Minibinder changes against a mycobacterial DUF732 protein

The target was a DUF732 domain-containing protein from the Mycobacterium ulcerans group, possibly a single domain of it.

Target sequence: MPTHDAFLVALGKAGITYPDAARAIAAAKWICQQVNNGTQTVDVVKQVQSSNSGLQEDGAAKFTAIAANAYCPAILSGHGANPPG

Starting design: NPNLMTKEELYEENLELIEDIKEVAGLSEKTVNRIRKKLKKIIEKNPDKSVKEISFIFMKALDEELEKVFPTGKKGWFQN

A model of the two together, with the target as the first chain:
Amino acid sequence: MPTHDAFLVALGKAGITYPDAARAIAAAKWICQQVNNGTQTVDVVKQVQSSNSGLQEDGAAKFTAIAANAYCPAILSGHGANPPG
Amino acid sequence: NPNLMTKEELYEENLELIEDIKEVAGLSEKTVNRIRKKLKKIIEKNPDKSVKEISFIFMKALDEELEKVFPTGKKGWFQN
């Protein structure tokens, strides 16, 4: 799963730890689900932070950006971002 | 709003997520089936909830099931 590997590597480079790969990926796809249902990115970041009290706002924002880049083509102005998500 | 996700699309995306997680994390088929059943029940038992609400309940259910496989002793779906 190249997309999942790249995502997990990016989290590591950003200093974001997670309990396991499955939960990190699930949270990332959950973020995409919120955005695709009309939730603004700033509000998604707040939800990520509130759902995980161990993350600072910086960590939640970084996680959201990395997740969106990996899984959320709709955030990236339609189809400009490929890969499909 | 043509960009809004339907509950069916949400459910199907979560089934795909479970397959990806199975491969990435090496989950047993028993675990995967347990999670799929939970997601199906959530859809069936919450007809009045919005897609956003269902998505959050899905994530919490997934987090609970993954905690059984990868115990952290903490609550929440990721930690810093």
């Amino acid at each position: 799963m190249p997309t999942h590997d790249a995502f997990l590597v990016a989290l590591g480079k950003a200093g974001i730890t997670y309990p396991d790969a499955a939960r990190a990926i699930a949270a990332a796809k959950w973020i995409c689900q919120q955005v695709n249902n009309g939730t603004q990115t700033v509000d998604v970041v707040k939800q990520v932070q509130s759902s995980n009290s161990g993350l600072q706002e910086d960590g939640a924002a970084k996680f959201t950006a990395i997740a969106a880049n990996a899984y959320c083509p709709a955030i990236l102005s339609g189809h400009g971002a490929n890969p499909p998500g | 709003n043509p960009n809004l996700m339907t509950k069916e699309e949400l459910y199907e995306e979560n089934l795909e997520l479970i397959e990806d997680i199975k491969e990435v994390a090496g989950l047993s088929e028993k675990t995967v089936n347990r999670i799929r059943k939970k997601l199906k029940k959530i859809i069936e038992k919450n007809p009045d909830k919005s897609v956003k609400e269902i998505s959050f309940i899905f994530m919490k259910a997934l987090d609970e099931e993954l905690e059984k496989v990868f115990p952290t002793g903490k609550k929440g779906w990721f930690q810093n």

The 80-residue starting binder laid helices 1 and 3 against the target helix carrying A22, R23, A26, A27, K29 and W30. Its N-terminal loop touched target N37, and its C-terminal loop placed W77 and F78 near target A27 and V48. All structures and effects here were computed, and none was confirmed by experiment.

Each mutant was built on the reference, meaning the best design up to that point. Residues belong to the binder unless marked as the target's.

1. The binder bearing L62->F was predicted to engage the target more tightly than the starting design. On helix 3, L62 had only grazed target A26, whereas F62 packed against it. Alanine's small side chain leaves room for a neighbour, and the ring probably closed that gap. This mutant became the reference.

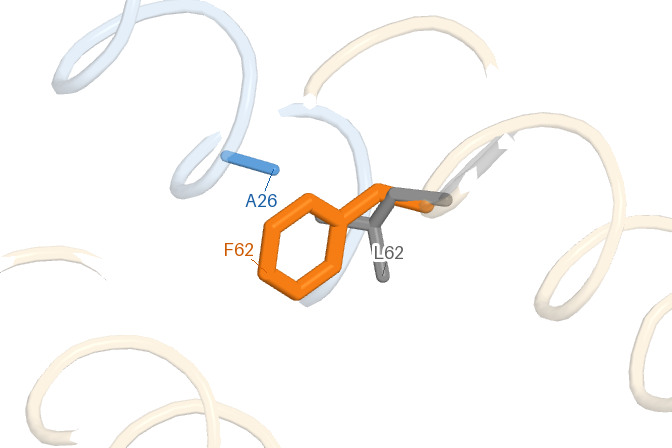
L62->F beside target A26, with the old side chain in gray, the new one in orange and target residues in blue. Here and below, any dashes link polar atoms that lie close in one sampled model; some don't hold up in repeat predictions, and the text doesn't count them.

2. The W77->L mutant showed reduced predicted binding. In the C-terminal loop, leucine kept the contact with target A27 and the backbone hydrogen bond to target N52, but no longer reached target S51. The broad indole probably filled this site more completely, and W77 was retained.

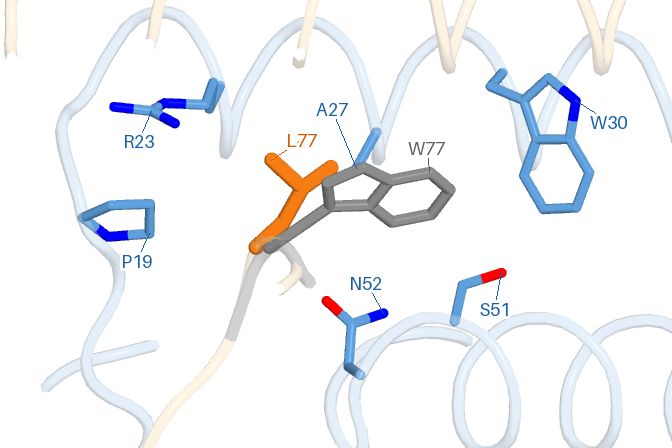
W77->L with target R23, A27, W30, S51 and N52.

3. With M59->F + F78->L, the binder appeared in the model to bind more tightly. On helix 3, F59 covered the same target A26, A27 and W30 as methionine, with a rigid ring that may suit this nonpolar patch better. In the loop, L78 gave up target Y18 and A27 but kept target L55, F63 and the backbone hydrogen bond to target N52. Neither change could be credited alone, and both were carried forward.

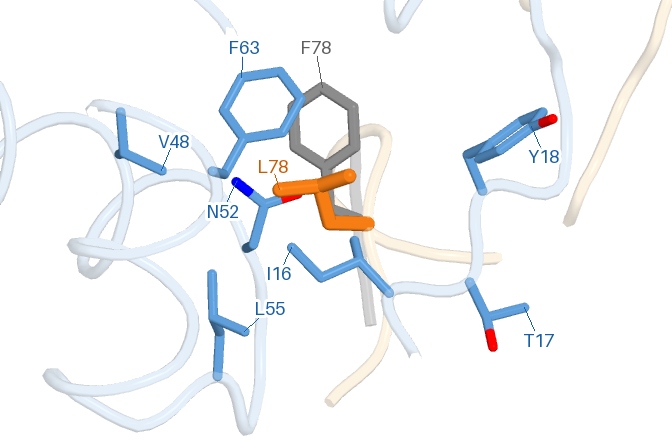
F78->L with target Y18, V48, N52, L55 and F63.

4. For the F70->H mutant, we expected binding to be stronger than the reference's. This loop position lay at the rim, where phenylalanine skimmed target D20 and histidine skimmed target P19 and D20. A polar ring may suit that edge, but such faint contacts hardly explained the gain. Elsewhere, N14 formed a hydrogen bond to target Q33, and D20 replaced E13 in a salt bridge with target K29. H70 was kept.

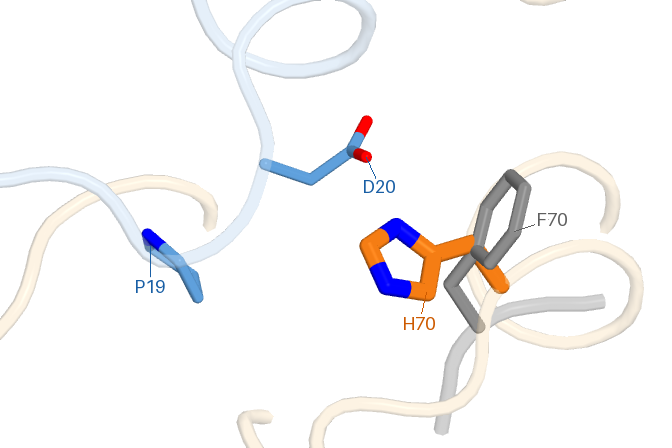
F70->H with target P19 and D20.

5. One would expect the F59->Y + K75->E mutant to bind more weakly than the reference. Y59 still packed on target A26, A27 and W30, but brought a hydroxyl to a largely nonpolar patch. In the loop, E75 lost the backbone hydrogen bond that K75 had made to target R23 and only brushed target N52, S53 and G54. Either change could have been responsible, and neither was kept.

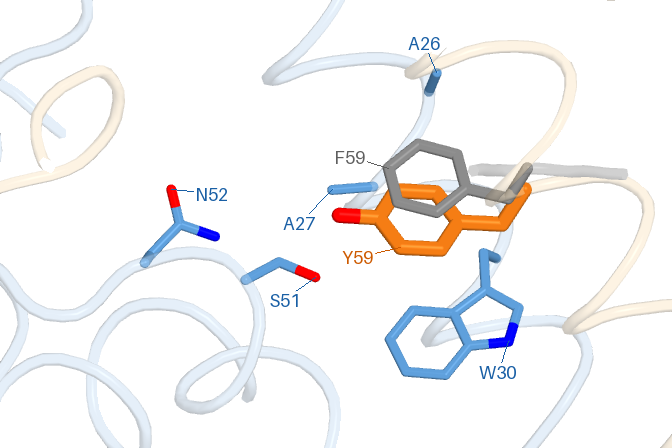
F59->Y with target A26, A27, W30, S51 and N52.

6. L4->I + E13->A weakened predicted binding. In the N-terminal loop, L4 had packed on target N37, while I4 merely grazed target N36. On helix 1, alanine lost the glutamate's faint contact with target Q33. Both positions seemed to have lost reach, and the reference stood.

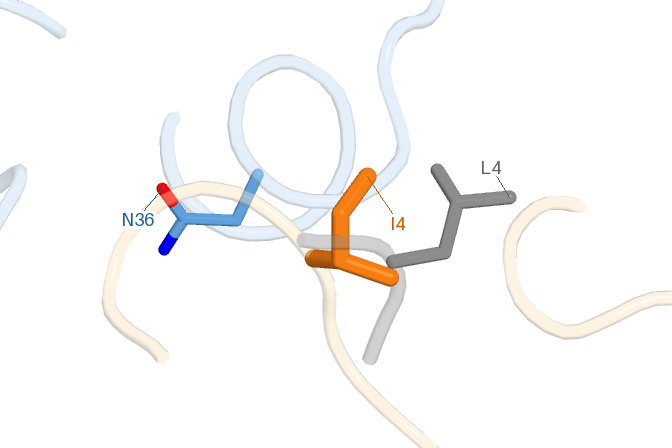
L4->I near target N36, with the old binder laid onto the new pose.

7. The binder bearing L17->Q + F62->L was predicted to engage the target more tightly than the reference. On helix 1, Q17 packed on target K29 as leucine had, and its amide may be a better neighbour for a charged lysine. The restored L62 now packed on target A26, so that contact did not require a ring in this background. E13 also gained a hydrogen bond to target Q33, and D63 and L66 gained packing on target R23 and A22, respectively. The pair was carried forward, with the credit unassigned.

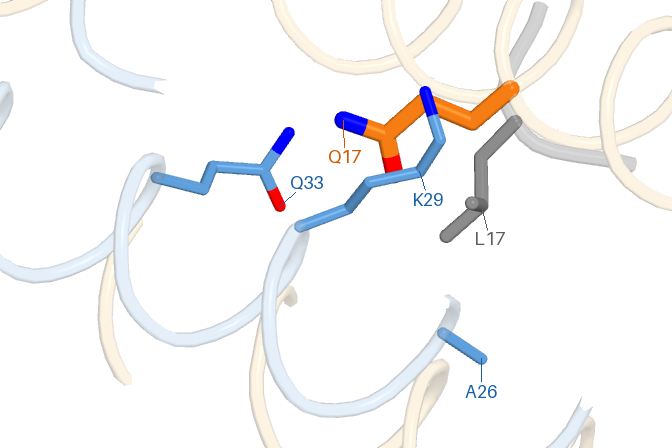
L17->Q with target A26, K29 and Q33.

8. The E67->T + Q79->L mutant showed sharply reduced predicted binding. On helix 3, threonine replaced the glutamate's salt bridge and packing on target R23 with a hydrogen bond, and D63 and K74 also lost contacts with that arginine. L79 preserved the loop's contacts with target T17, Y18 and P19. The loosening around target R23 was the likelier cause, though the pair could not establish it. Both changes were dropped.

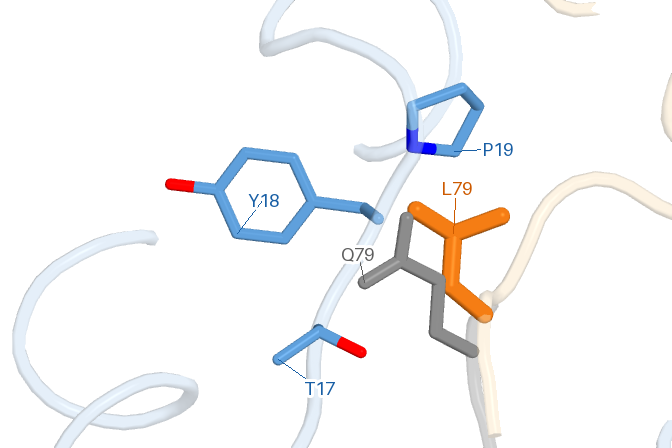
Q79->L with target T17, Y18 and P19.

9. With L66->V + K75->P, the binder appeared in the model to bind far less tightly. No reliable placement emerged, so the new contacts were unknown. L66 had packed on target A22 and R23 from helix 3, and the K75 backbone had hydrogen-bonded to target R23. Valine is shorter and less suited to helices, and proline restricts a loop's shape, so either might have been disruptive. The reference stood.

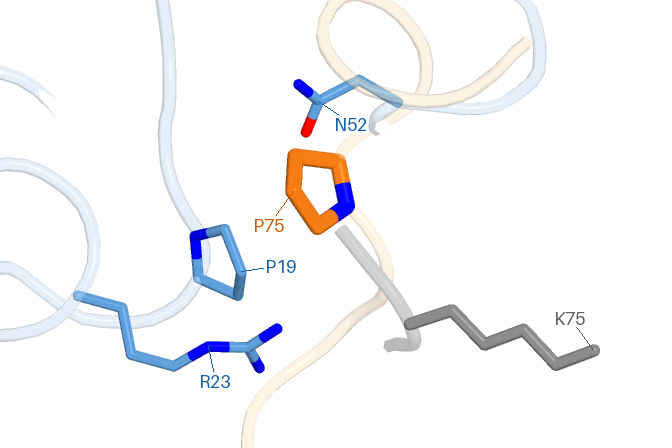
K75->P near target P19, R23 and N52, with the mutant laid onto the earlier design's pose.

10. For the N14->G + F59->Y mutant, we expected binding to be much weaker than the reference's. Glycine removed the hydrogen bond to target Q33 and may have destabilized helix 1. Y59 kept target A27 and W30 but lost target A26. The two effects could not be separated, and neither change was kept.

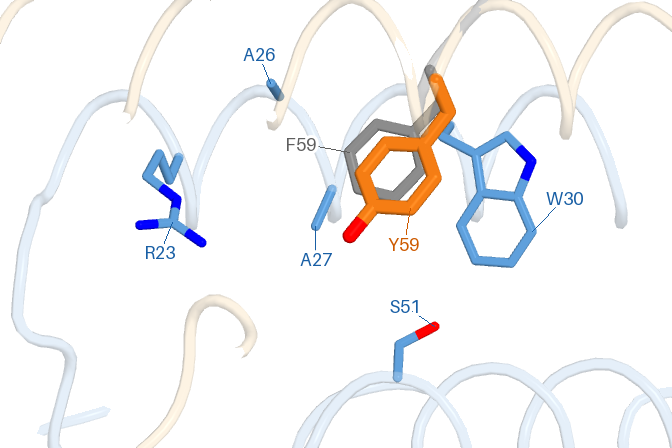
F59->Y with target R23, A26, A27, W30 and S51.

11. One would expect the F59->R + E67->D mutant to bind far more weakly than the reference. R59 lost target A26 and put a charge against target A27 and W30, where burying it was probably costly. The shorter D67 kept the salt bridge to target R23 but not the packing. L4 and M5 also lost contacts with target N37. The pair was discarded.

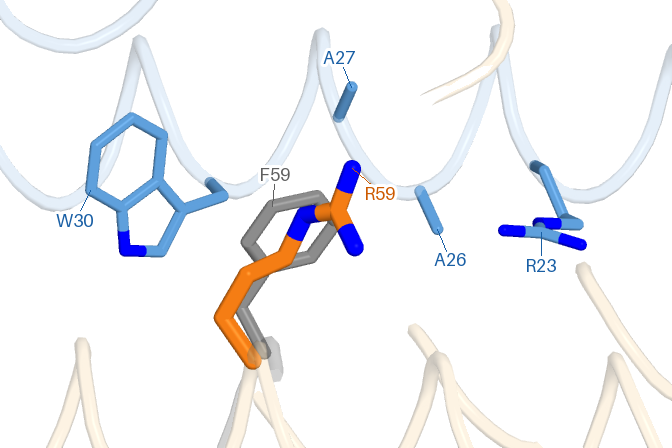
F59->R with target R23, A26, A27 and W30.

12. Q79->W weakened predicted binding. Tryptophan kept the backbone hydrogen bond with target T17, but packed on target G54 instead of target T17, Y18 and P19. W77 meanwhile lost target V48 and F63, suggesting that the bulky newcomer had shifted the loop. Q79 was retained.

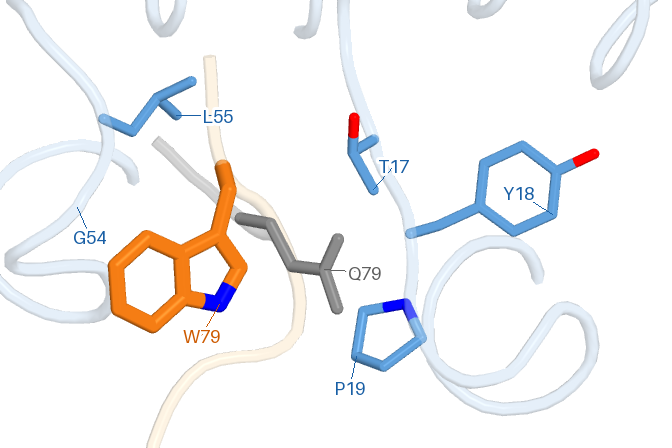
Q79->W with target T17, Y18, P19, G54 and L55.

13. The binder bearing S55->N + L78->Y was predicted to engage the target less tightly than the reference. On helix 3, asparagine traded the serine's hydrogen bonds to target Q33 and Q34 for packing on target Q33. Y78 reached further than leucine, adding target I16, V48, L55 and G59 and a hydrogen bond to the backbone of target A60. That wider footprint came with lost contacts at target N37, and either change might have carried the cost. Neither was kept.

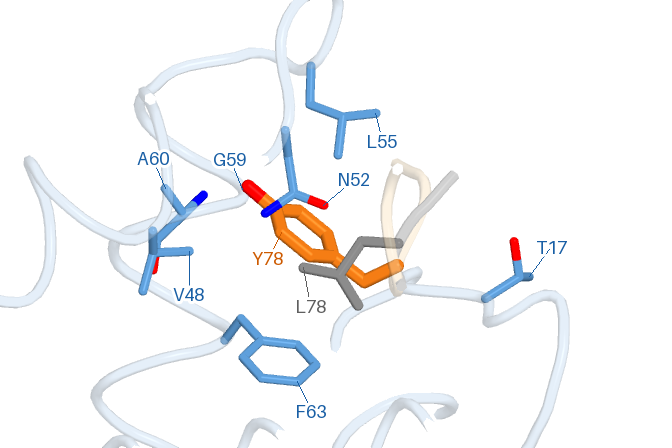
L78->Y with target V48, N52, L55, G59, A60 and F63.

14. The F59->Y mutant showed greatly reduced predicted binding. The ring still met target A26, A27 and W30, but E13 and N14 lost their hydrogen bonds to target Q33. The added hydroxyl alone was enough to cause the drop, perhaps by being buried without a partner or by nudging the helices. It may also have contributed in mutants 5 and 10. F59 stayed.

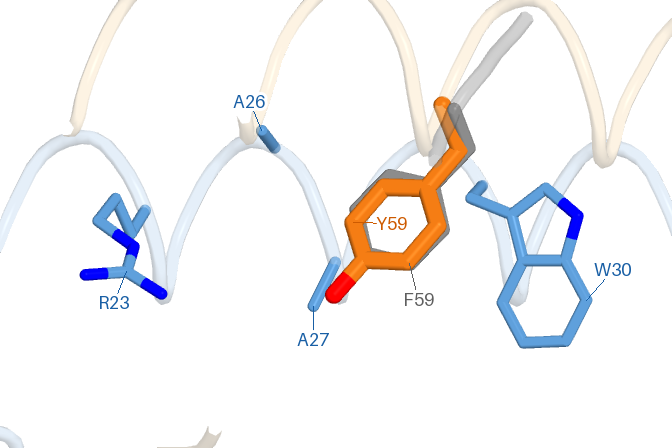
F59->Y with target R23, A26, A27 and W30.

15. With T72->L, the binder appeared in the model to bind much less tightly. Leucine packed on target P19 and R23 from the loop, but could not make the threonine's hydrogen bond to that arginine. D63 also lost its packing on target R23, and L62 lost target A26. A small polar side chain seemed to matter more here than nonpolar bulk, and T72 was retained.

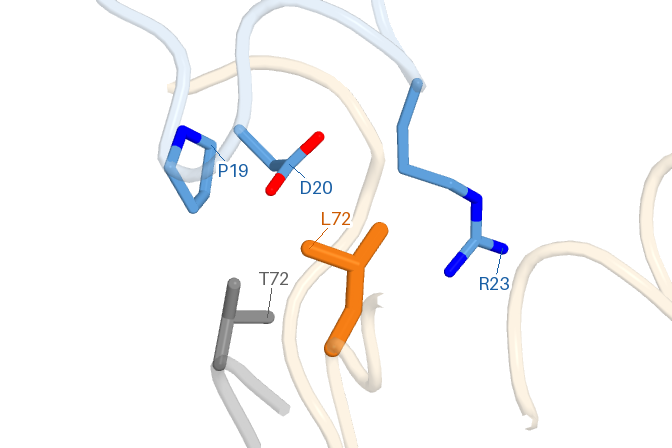
T72->L with target P19, D20 and R23.

16. For the E67->A mutant, we expected binding to be far weaker than the reference's. Alanine still touched target R23, but the salt bridge was gone, along with the T72 hydrogen bond and the D63 packing on the same residue. The glutamate probably held the arginine in place for its other partners, which also fitted mutants 8 and 11. E67 stayed.

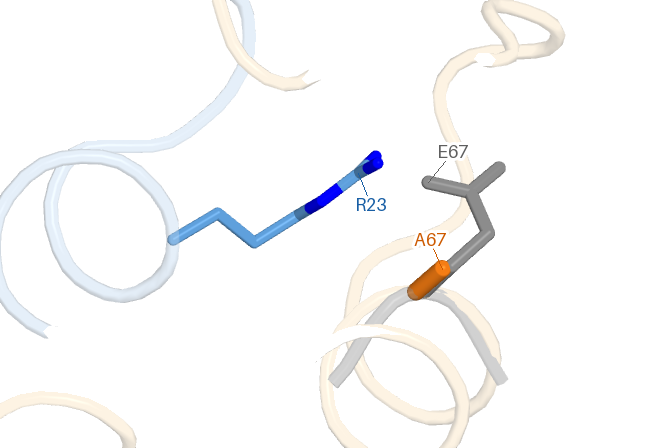
E67->A beside target R23.

The best design overall was mutant 7, which differed from the start by L17->Q + M59->F + F70->H + F78->L. It was predicted to bind far better than the starting design, with a confidently modelled interface.

Final design: NPNLMTKEELYEENLEQIEDIKEVAGLSEKTVNRIRKKLKKIIEKNPDKSVKEISFIFFKALDEELEKVHPTGKKGWLQN

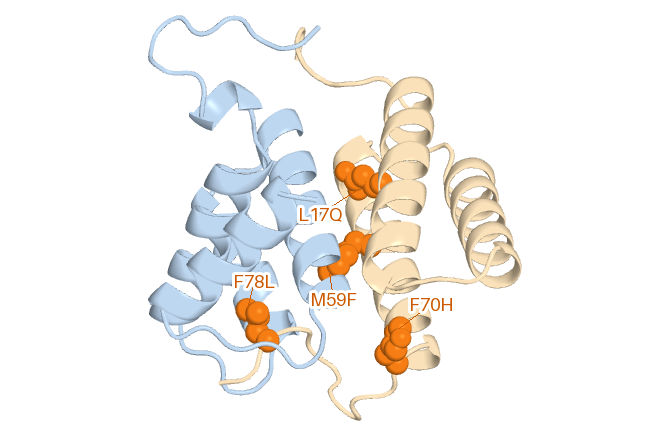
The final complex, with the target in pale blue, the binder in pale orange and the side chains that differ from the start as orange spheres.

The predictions favored a polar network around target R23: salt bridges from D63 and E67, a hydrogen bond from T72, backbone hydrogen bonds from residues 74 to 76, and packing from L66. Next to it, the nonpolar patch of target A26, A27 and W30 was best served by phenylalanine at 59, with leucine or phenylalanine at 62. In the C-terminal loop, the favored design had the large W77 spanning target A27, V48, S51 and F63, leucine at 78, and Q79 lying along target T17 to P19. Its edges were mostly polar, with Q17 and D20 at target K29, E13, N14 and S55 at target Q33, and histidine at 70.

The clearest things to avoid, according to single changes, were tyrosine at 59, loss of the acid at 67, leucine at 72 or 77, and tryptophan at 79. Arginine at 59, proline at 75 and glycine at 14 were also suspect, but appeared only in pairs.